# Designing a nanobody against a prophage maintenance system killer protein

The starting design is a 122-residue nanobody (VHH) that meets its target, a prophage maintenance system killer protein from Mycobacteriales, with all three CDR loops and a little of its framework.

Target sequence: MSIEHLSGTIIEGINARIGGGLRDHEMLAGAVGRPMTSAFGQEAFPTVWDKAGVYIHSLSSTQCFSDGNKRTAWISAVTFLELNGVGLRPVMTVEAEAFVLAVSRSLFDTTDDPGRTLRRAAEWFRVNAIW

Starting nanobody: QVQLQESGGGLVQAGGSLRLSCAASGNLDRYNSLGWYRQAPGKERELVAGIARGGGFRYADSVKGRFTISRDNAKNTVYLQMNSLKPEDTAVYYCAVKLKPVVVLLGSKRYWGQGTQVTVSS

Modelled complex:
Amino acid sequence: MSIEHLSGTIIEGINARIGGGLRDHEMLAGAVGRPMTSAFGQEAFPTVWDKAGVYIHSLSSTQCFSDGNKRTAWISAVTFLELNGVGLRPVMTVEAEAFVLAVSRSLFDTTDDPGRTLRRAAEWFRVNAIW
Amino acid sequence: QVQLQESGGGLVQAGGSLRLSCAASGNLDRYNSLGWYRQAPGKERELVAGIARGGGFRYADSVKGRFTISRDNAKNTVYLQMNSLKPEDTAVYYCAVKLKPVVVLLGSKRYWGQGTQVTVSS
């Protein structure tokens, strides 16, 4: 079974339901495309866990919407996992907010390991997944 | 709209093997997860083995190494190969699927088969 990705229309709909509005169509298109990035026939983000982290980072660190960018990022990542048959354990609002903030700021990246935050985010989704 | 037909259950002696089959309506790609659950008398239903879209395979610790889930896309069928069966594997086994959501924001709904009895005698 291949991974299903979110469309810009779905992500915009998520943001609209929480009271935002699209501000920058090109930023949104970039965020939508990033989880599908490949080079030399290899996906940069091959697992649903990797892709969920990328949705968080791309949507929370840009200002695609007039409001609710971080909340839209969280709901989009959770929605993406559900689309692919996986849920999350209950997550308290303060935990979700801290997680999104850490990913948006690339908090765990180092000079020698600029992908570290995204790998930690992917592992977090994997260990907190439920079926 | 979802039809699941389980088969292959029965009585087997400890150490034996069984293969469960679940014929699912439509193409298997219409589902975002496929799985087998079981429920013993007086216990809650538990996941035995599952396949999720892009999320790989998951097995209950109690069956890991003994049971294998698989799929045949041409036959739209999900299998559970059960080897080295133990009396504690005695349960009703249920096939379960989640449809891909038509409206993504509404999420996925899980559908269940009728169940098939597996009884492992000592």

Numbering runs sequentially along each chain, without an antibody numbering scheme. All structures here are computed, and every binding effect is judged from those models, not measured.

In CDR1, Asn32 and Ser33 lie against target residues 82–85. In CDR2, Arg53 reaches the target's N-terminus and Asn84, while Ala52, Arg58 and framework Leu47 touch the target's Trp131. In CDR3, Lys100 forms a salt bridge with target Glu4, and Pro101, Val104 and Leu105 cover a helical surface made of target Ile10, Ile14, Arg17 and Leu83.

## Round 1

The mutations are p.Asn32Ile, p.Ser33Lys and p.Leu105Trp. Asn32 hydrogen-bonds to the backbone of target Glu82 and Leu83, Ser33 touches target Gly85, and Leu105 rests on target Ile14 and Arg17.

The variant is predicted to bind more tightly and becomes the current lead. Ile32 gives up the hydrogen bonds but still lies on target Leu83 and Gly85, Lys33 extends to target Trp131, and Trp105 keeps only the Arg17 contact. Binder Gly54 gains a backbone hydrogen bond with target Asn84. A closer fit along this stretch may explain the gain, though no single mutation can be credited.

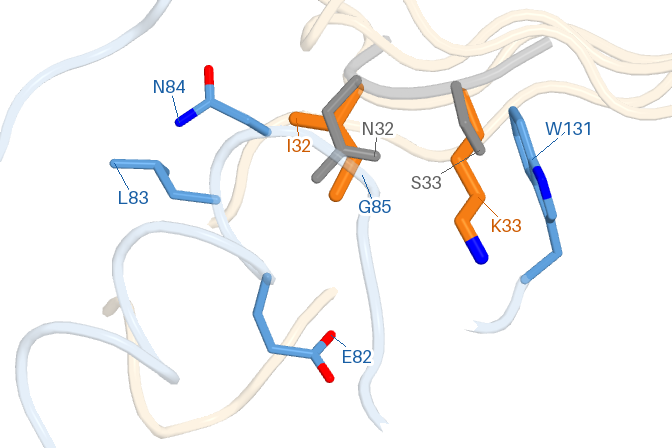
p.Asn32Ile and p.Ser33Lys beside target residues 82–85 and Trp131, with old side chains gray, new ones orange and target residues blue. Throughout, dashed lines are the polar contacts of just the one model drawn; the text counts only contacts that most of the models share.

## Round 2

The single mutation p.Arg53Tyr replaces a CDR2 residue that hydrogen-bonds to the backbone of target Ser2 and Asn84.

The predicted effect is strongly negative, and no reliable complex emerges. A rigid aromatic ring probably cannot reproduce arginine's flexible reach and hydrogen bonding at the target's N-terminus.

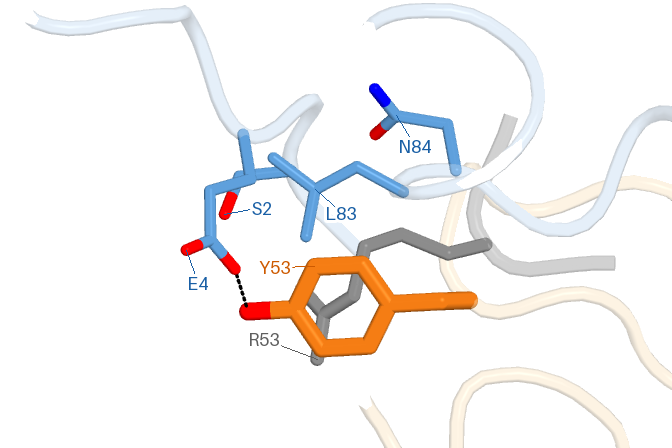
p.Arg53Tyr with target Ser2, Glu4, Leu83 and Asn84.

## Round 3

Three CDR2 positions change: p.Gly50Met, p.Ile51Arg and p.Gly55Met. Gly50 grazes target Trp131, Ile51 grazes target Met1 and Trp131, and Gly55 has no consistent contact.

The combination is predicted to be highly deleterious, leaving the binding mode uncertain. Position 51 usually faces into a nanobody's core, and glycines allow tight turns, so the loop's shape may suffer.

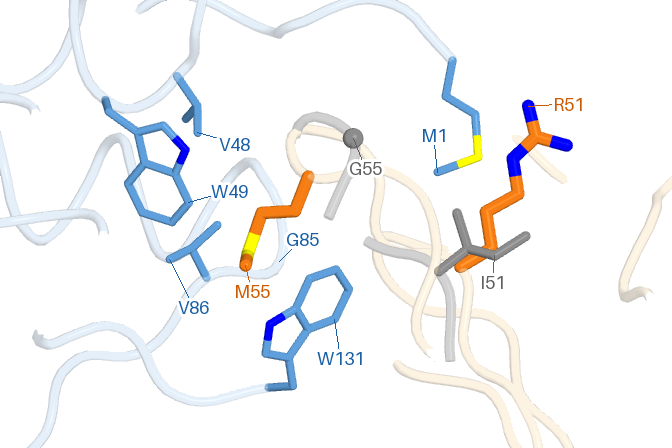
p.Gly55Met and p.Ile51Arg near target Met1, Trp49, Val86 and Trp131.

## Round 4

This round combines p.Lys33Leu, p.Lys100Arg and p.Pro101Met. Lys33 touches target Gly85 and Trp131, Lys100 pairs with target Glu4, and Pro101 sits on target Leu83.

Predicted binding is much weaker. Leu33 retains only Trp131, Arg100 trades the salt bridge for contact with Leu83, and Met101 finds no stable partner. Binder Gly54 also loses its bond to target Asn84. New hydrogen bonds from binder Tyr37 and Lys98 apparently do not compensate.

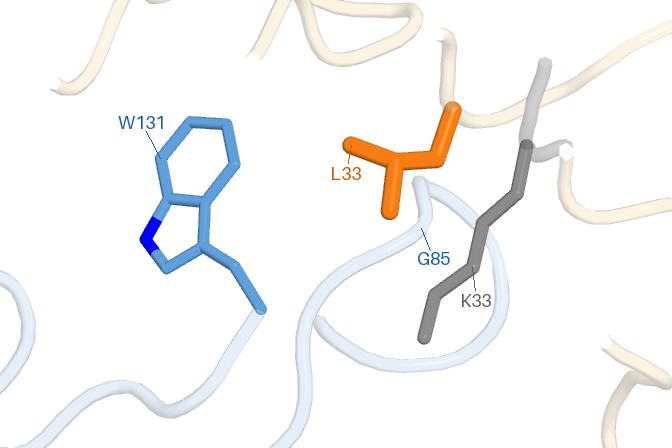
p.Lys33Leu with target Gly85 and Trp131.

## Round 5

CDR2 receives p.Ile51Phe, p.Arg53Ile and p.Arg58Phe. Ile51 lies at the edge of the interface, Arg53 bonds to target Ser2 and Asn84, and Arg58 leans on target Trp131.

The predicted effect is severely negative, with no dependable pose. Losing Arg53 could be enough, as round 2 suggests, but the phenylalanines may contribute.

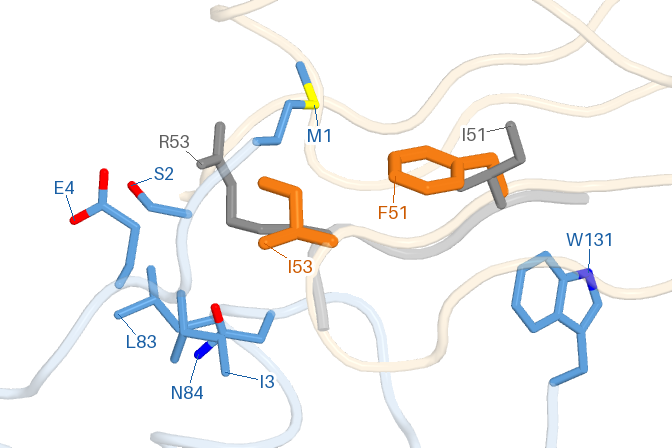
p.Arg53Ile and p.Ile51Phe with target residues 1–4, Leu83, Asn84 and Trp131.

## Round 6

Here p.Arg58Met alone alters the CDR2 side chain that leans on target Trp131.

The mutation is predicted to be neutral, and the current lead stays. Met58 makes the same contact, suggesting that a long aliphatic chain, with or without charge, is sufficient in this design.

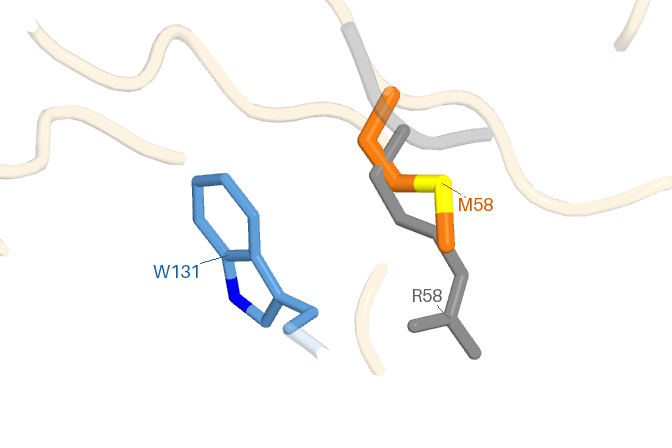
p.Arg58Met beside target Trp131.

## Round 7

The mutations are p.Ala52Glu, p.Gly56Gln and p.Trp105Ser. Ala52 fits against target Gly85 and Trp131, Gly56 has no regular partner, and Trp105 lies on target Arg17.

The variant is predicted to bind far more weakly and cannot be placed reliably. Glutamate may be too large and charged for the space at 52, while serine removes most of the packing surface at 105.

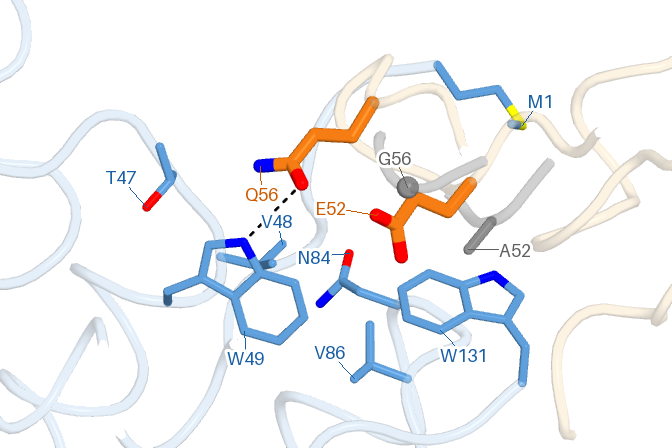
p.Ala52Glu and p.Gly56Gln near target Trp49, Asn84, Val86 and Trp131.

## Round 8

Next come p.Ile32Leu, p.Ile51Arg and p.Trp105Leu. Ile32 contacts target Leu83 and Gly85, Ile51 brushes target Met1 and Trp131, and Trp105 covers target Arg17.

The set is predicted to be strongly deleterious, and the pose is unresolved. Because the change at 32 is conservative and Leu105 occurs in the starting design, suspicion falls on Arg51, also present in round 3.

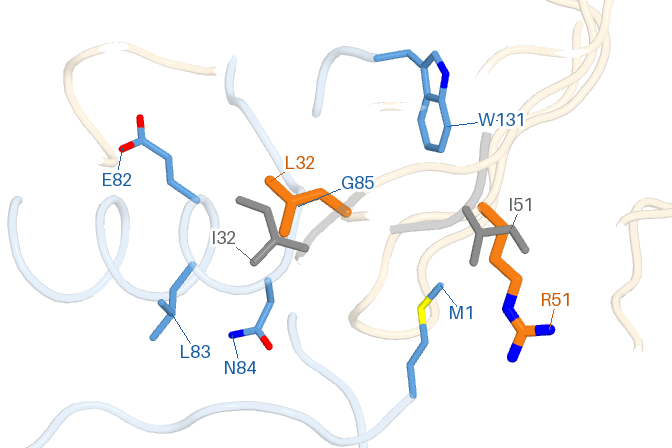
p.Ile32Leu and p.Ile51Arg with target Met1, residues 82–85 and Trp131.

## Round 9

The mutation p.Gly50Ala adds one methyl group at a CDR2 position that only skims target Trp131.

The predicted effect is large and negative. Ala50 still skims Trp131, but binder Gly54 shifts its backbone bond from target Asn84 to Met1, and binder Val104 leaves target Ile10. Binder Lys33 and Arg53 gain contacts, so the size of the penalty is not fully explained. The methyl may nudge the whole nanobody out of register.

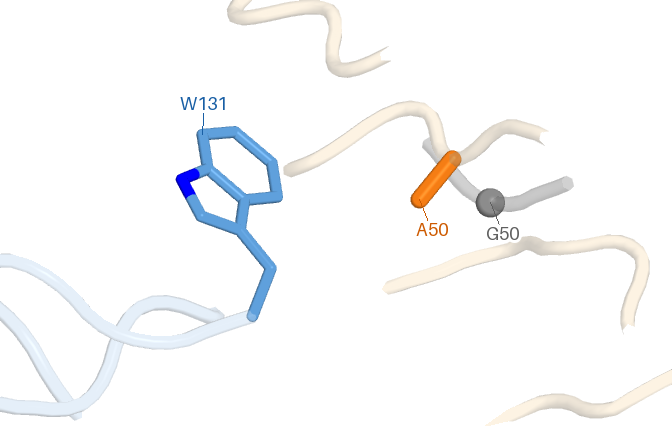
p.Gly50Ala beside target Trp131.

## Round 10

This variant carries p.Ile32Val, p.Gly50Thr and p.Arg58Gly. Ile32 rests on target Leu83 and Gly85, Gly50 lies just within reach of target Trp131, and Arg58 presses against that tryptophan.

Much weaker binding is predicted, without a credible complex. Threonine is bulkier than the alanine of round 9, and the other two mutations remove packing surface, so all three could contribute.

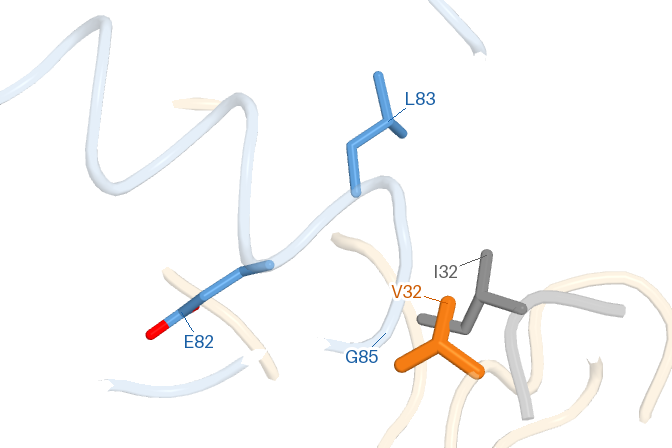
p.Ile32Val with target Glu82, Leu83 and Gly85.

## Round 11

The mutations are p.Ala52Ser in CDR2, and p.Leu99Glu and p.Arg110Tyr in CDR3. Ala52 touches target Gly85 and Trp131, whereas Leu99 and Arg110 make no sustained contact.

Together they are predicted to be beneficial, and all three enter the current lead. Ser52 keeps Gly85, Glu99 stays off the target, and Tyr110 lightly brushes Trp131. Binder Arg58 now hydrogen-bonds to the backbone of target Ala129 and touches Ile130, and binder Lys100 reaches target Leu83. The benefit may therefore be indirect, through better seating of other residues.

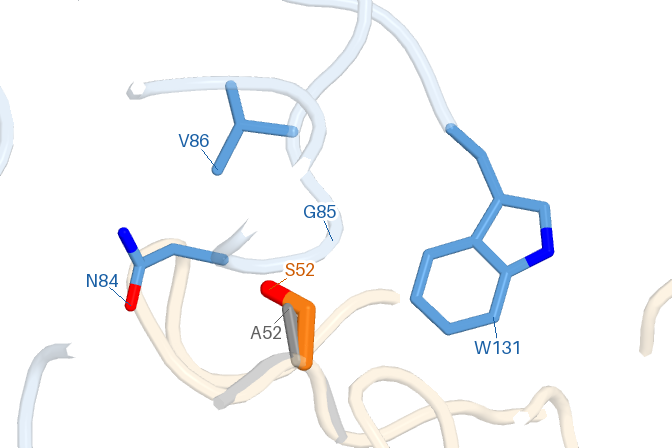
p.Ala52Ser with target Asn84, Gly85, Val86 and Trp131.

## Round 12

This round introduces p.Ile32Asn, p.Ile51Pro and p.Arg53Asn. Ile32 lies on target Leu83 and Gly85, Ile51 is peripheral, and Arg53 spans target Met1, Ser2, Glu4 and Asn84.

The predicted effect is heavily negative, and no trustworthy pose is found. Asn32 is the starting residue, so likelier causes are proline distorting the strand and asparagine falling short of Arg53's partners.

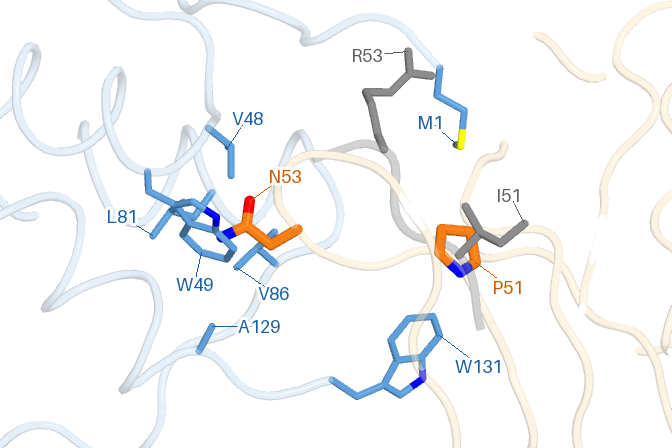
p.Arg53Asn and p.Ile51Pro, with the variant laid onto the earlier design's pose, near target Met1, Trp49, Val86 and Trp131.

## Round 13

The mutations are p.Arg58Lys, p.Trp105Phe and p.Lys109Tyr. Arg58 engages target Ala129, Ile130 and Trp131, Trp105 rests on target Arg17, and Lys109 has no lasting contact.

The variant is predicted to bind more weakly. Phe105 touches target Gly13, Ile14 and Arg17, and Tyr109 remains unengaged, but Lys58 keeps only Trp131. Losing the Ala129 hydrogen bond, which had not yet formed in round 6, is a plausible cause.

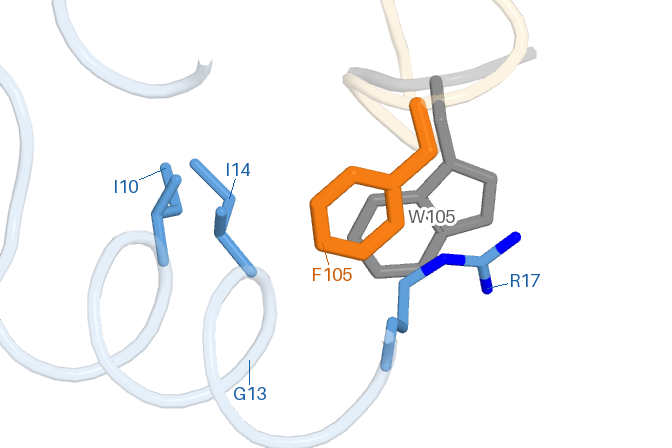
p.Trp105Phe with target Ile10, Gly13, Ile14 and Arg17.

## Round 14

The lone mutation p.Gly56Leu puts a side chain on a CDR2 position with no consistent target contact.

The predicted effect is positive, making this the current lead. Leu56 nestles against target Trp49, Val86 and Trp131, probably burying a hydrophobic patch that glycine left open. Binder Ser52 gains a hydrogen bond to the backbone of target Asn84, although Arg58 lets go of target Ile130.

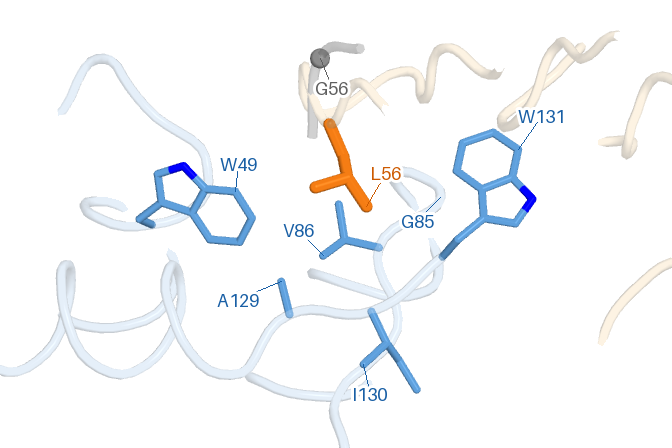
p.Gly56Leu with target Trp49, Gly85, Val86 and residues 129–131.

## Round 15

This variant combines p.Lys33Pro, p.Ile51Lys and p.Leu56Phe. Lys33 contacts target Gly85 and Trp131, Ile51 grazes that tryptophan, and Leu56 occupies the hydrophobic patch beside it.

The combination is predicted to be highly deleterious, with no convincing binding mode. Proline may distort CDR1, lysine may disturb the core, and phenylalanine may overfill the patch; their effects cannot be separated.

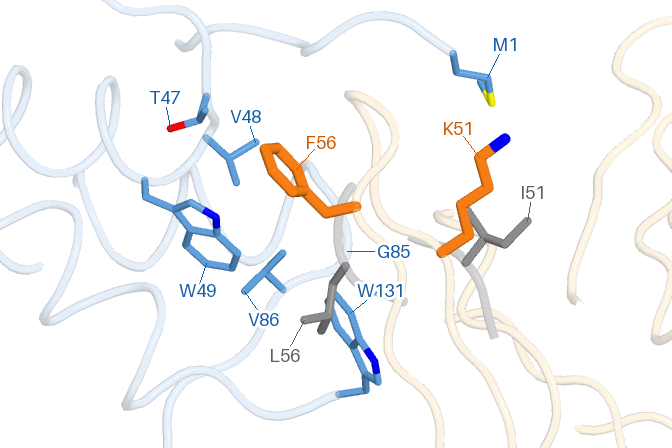
p.Leu56Phe and p.Ile51Lys near target Met1, Trp49, Val86 and Trp131.

## What the target wants from a binder

The best design is that of round 14, which carries p.Asn32Ile, p.Ser33Lys, p.Ala52Ser, p.Gly56Leu, p.Leu99Glu, p.Trp105 in place of leucine, and p.Arg110Tyr. Its interface is modelled with confidence, and it is predicted to bind far more tightly than the starting nanobody.

Final sequence: QVQLQESGGGLVQAGGSLRLSCAASGNLDRYIKLGWYRQAPGKERELVAGISRGGLFRYADSVKGRFTISRDNAKNTVYLQMNSLKPEDTAVYYCAVKEKPVVVWLGSKYYWGQGTQVTVSS

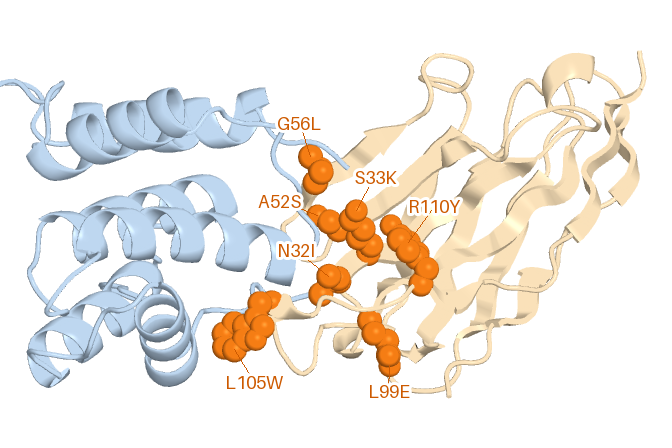
The final complex, with the target pale blue, the binder pale orange and side chains that differ from the start as orange spheres.

The predictions favor a binder that grips the target's backbone around Asn84 and Gly85, using a small residue at 52, arginine at 53 and the backbone of Gly54, with Ile32 and Lys33 alongside. They also favor covering target Trp49, Val86 and Trp131 with leucine at 56, supported by a long side chain at 58, where arginine can also bond to target Ala129. In CDR3, the favored designs keep Lys100 paired with target Glu4 and place nonpolar Pro101, Val104 and a large side chain at 105 against the target's helices.

The models argue against replacing Arg53 or enlarging Gly50, since a single mutation at either is predicted to be very costly. Ile51 also seems best retained: every variant that changes it fares poorly, though always alongside other mutations.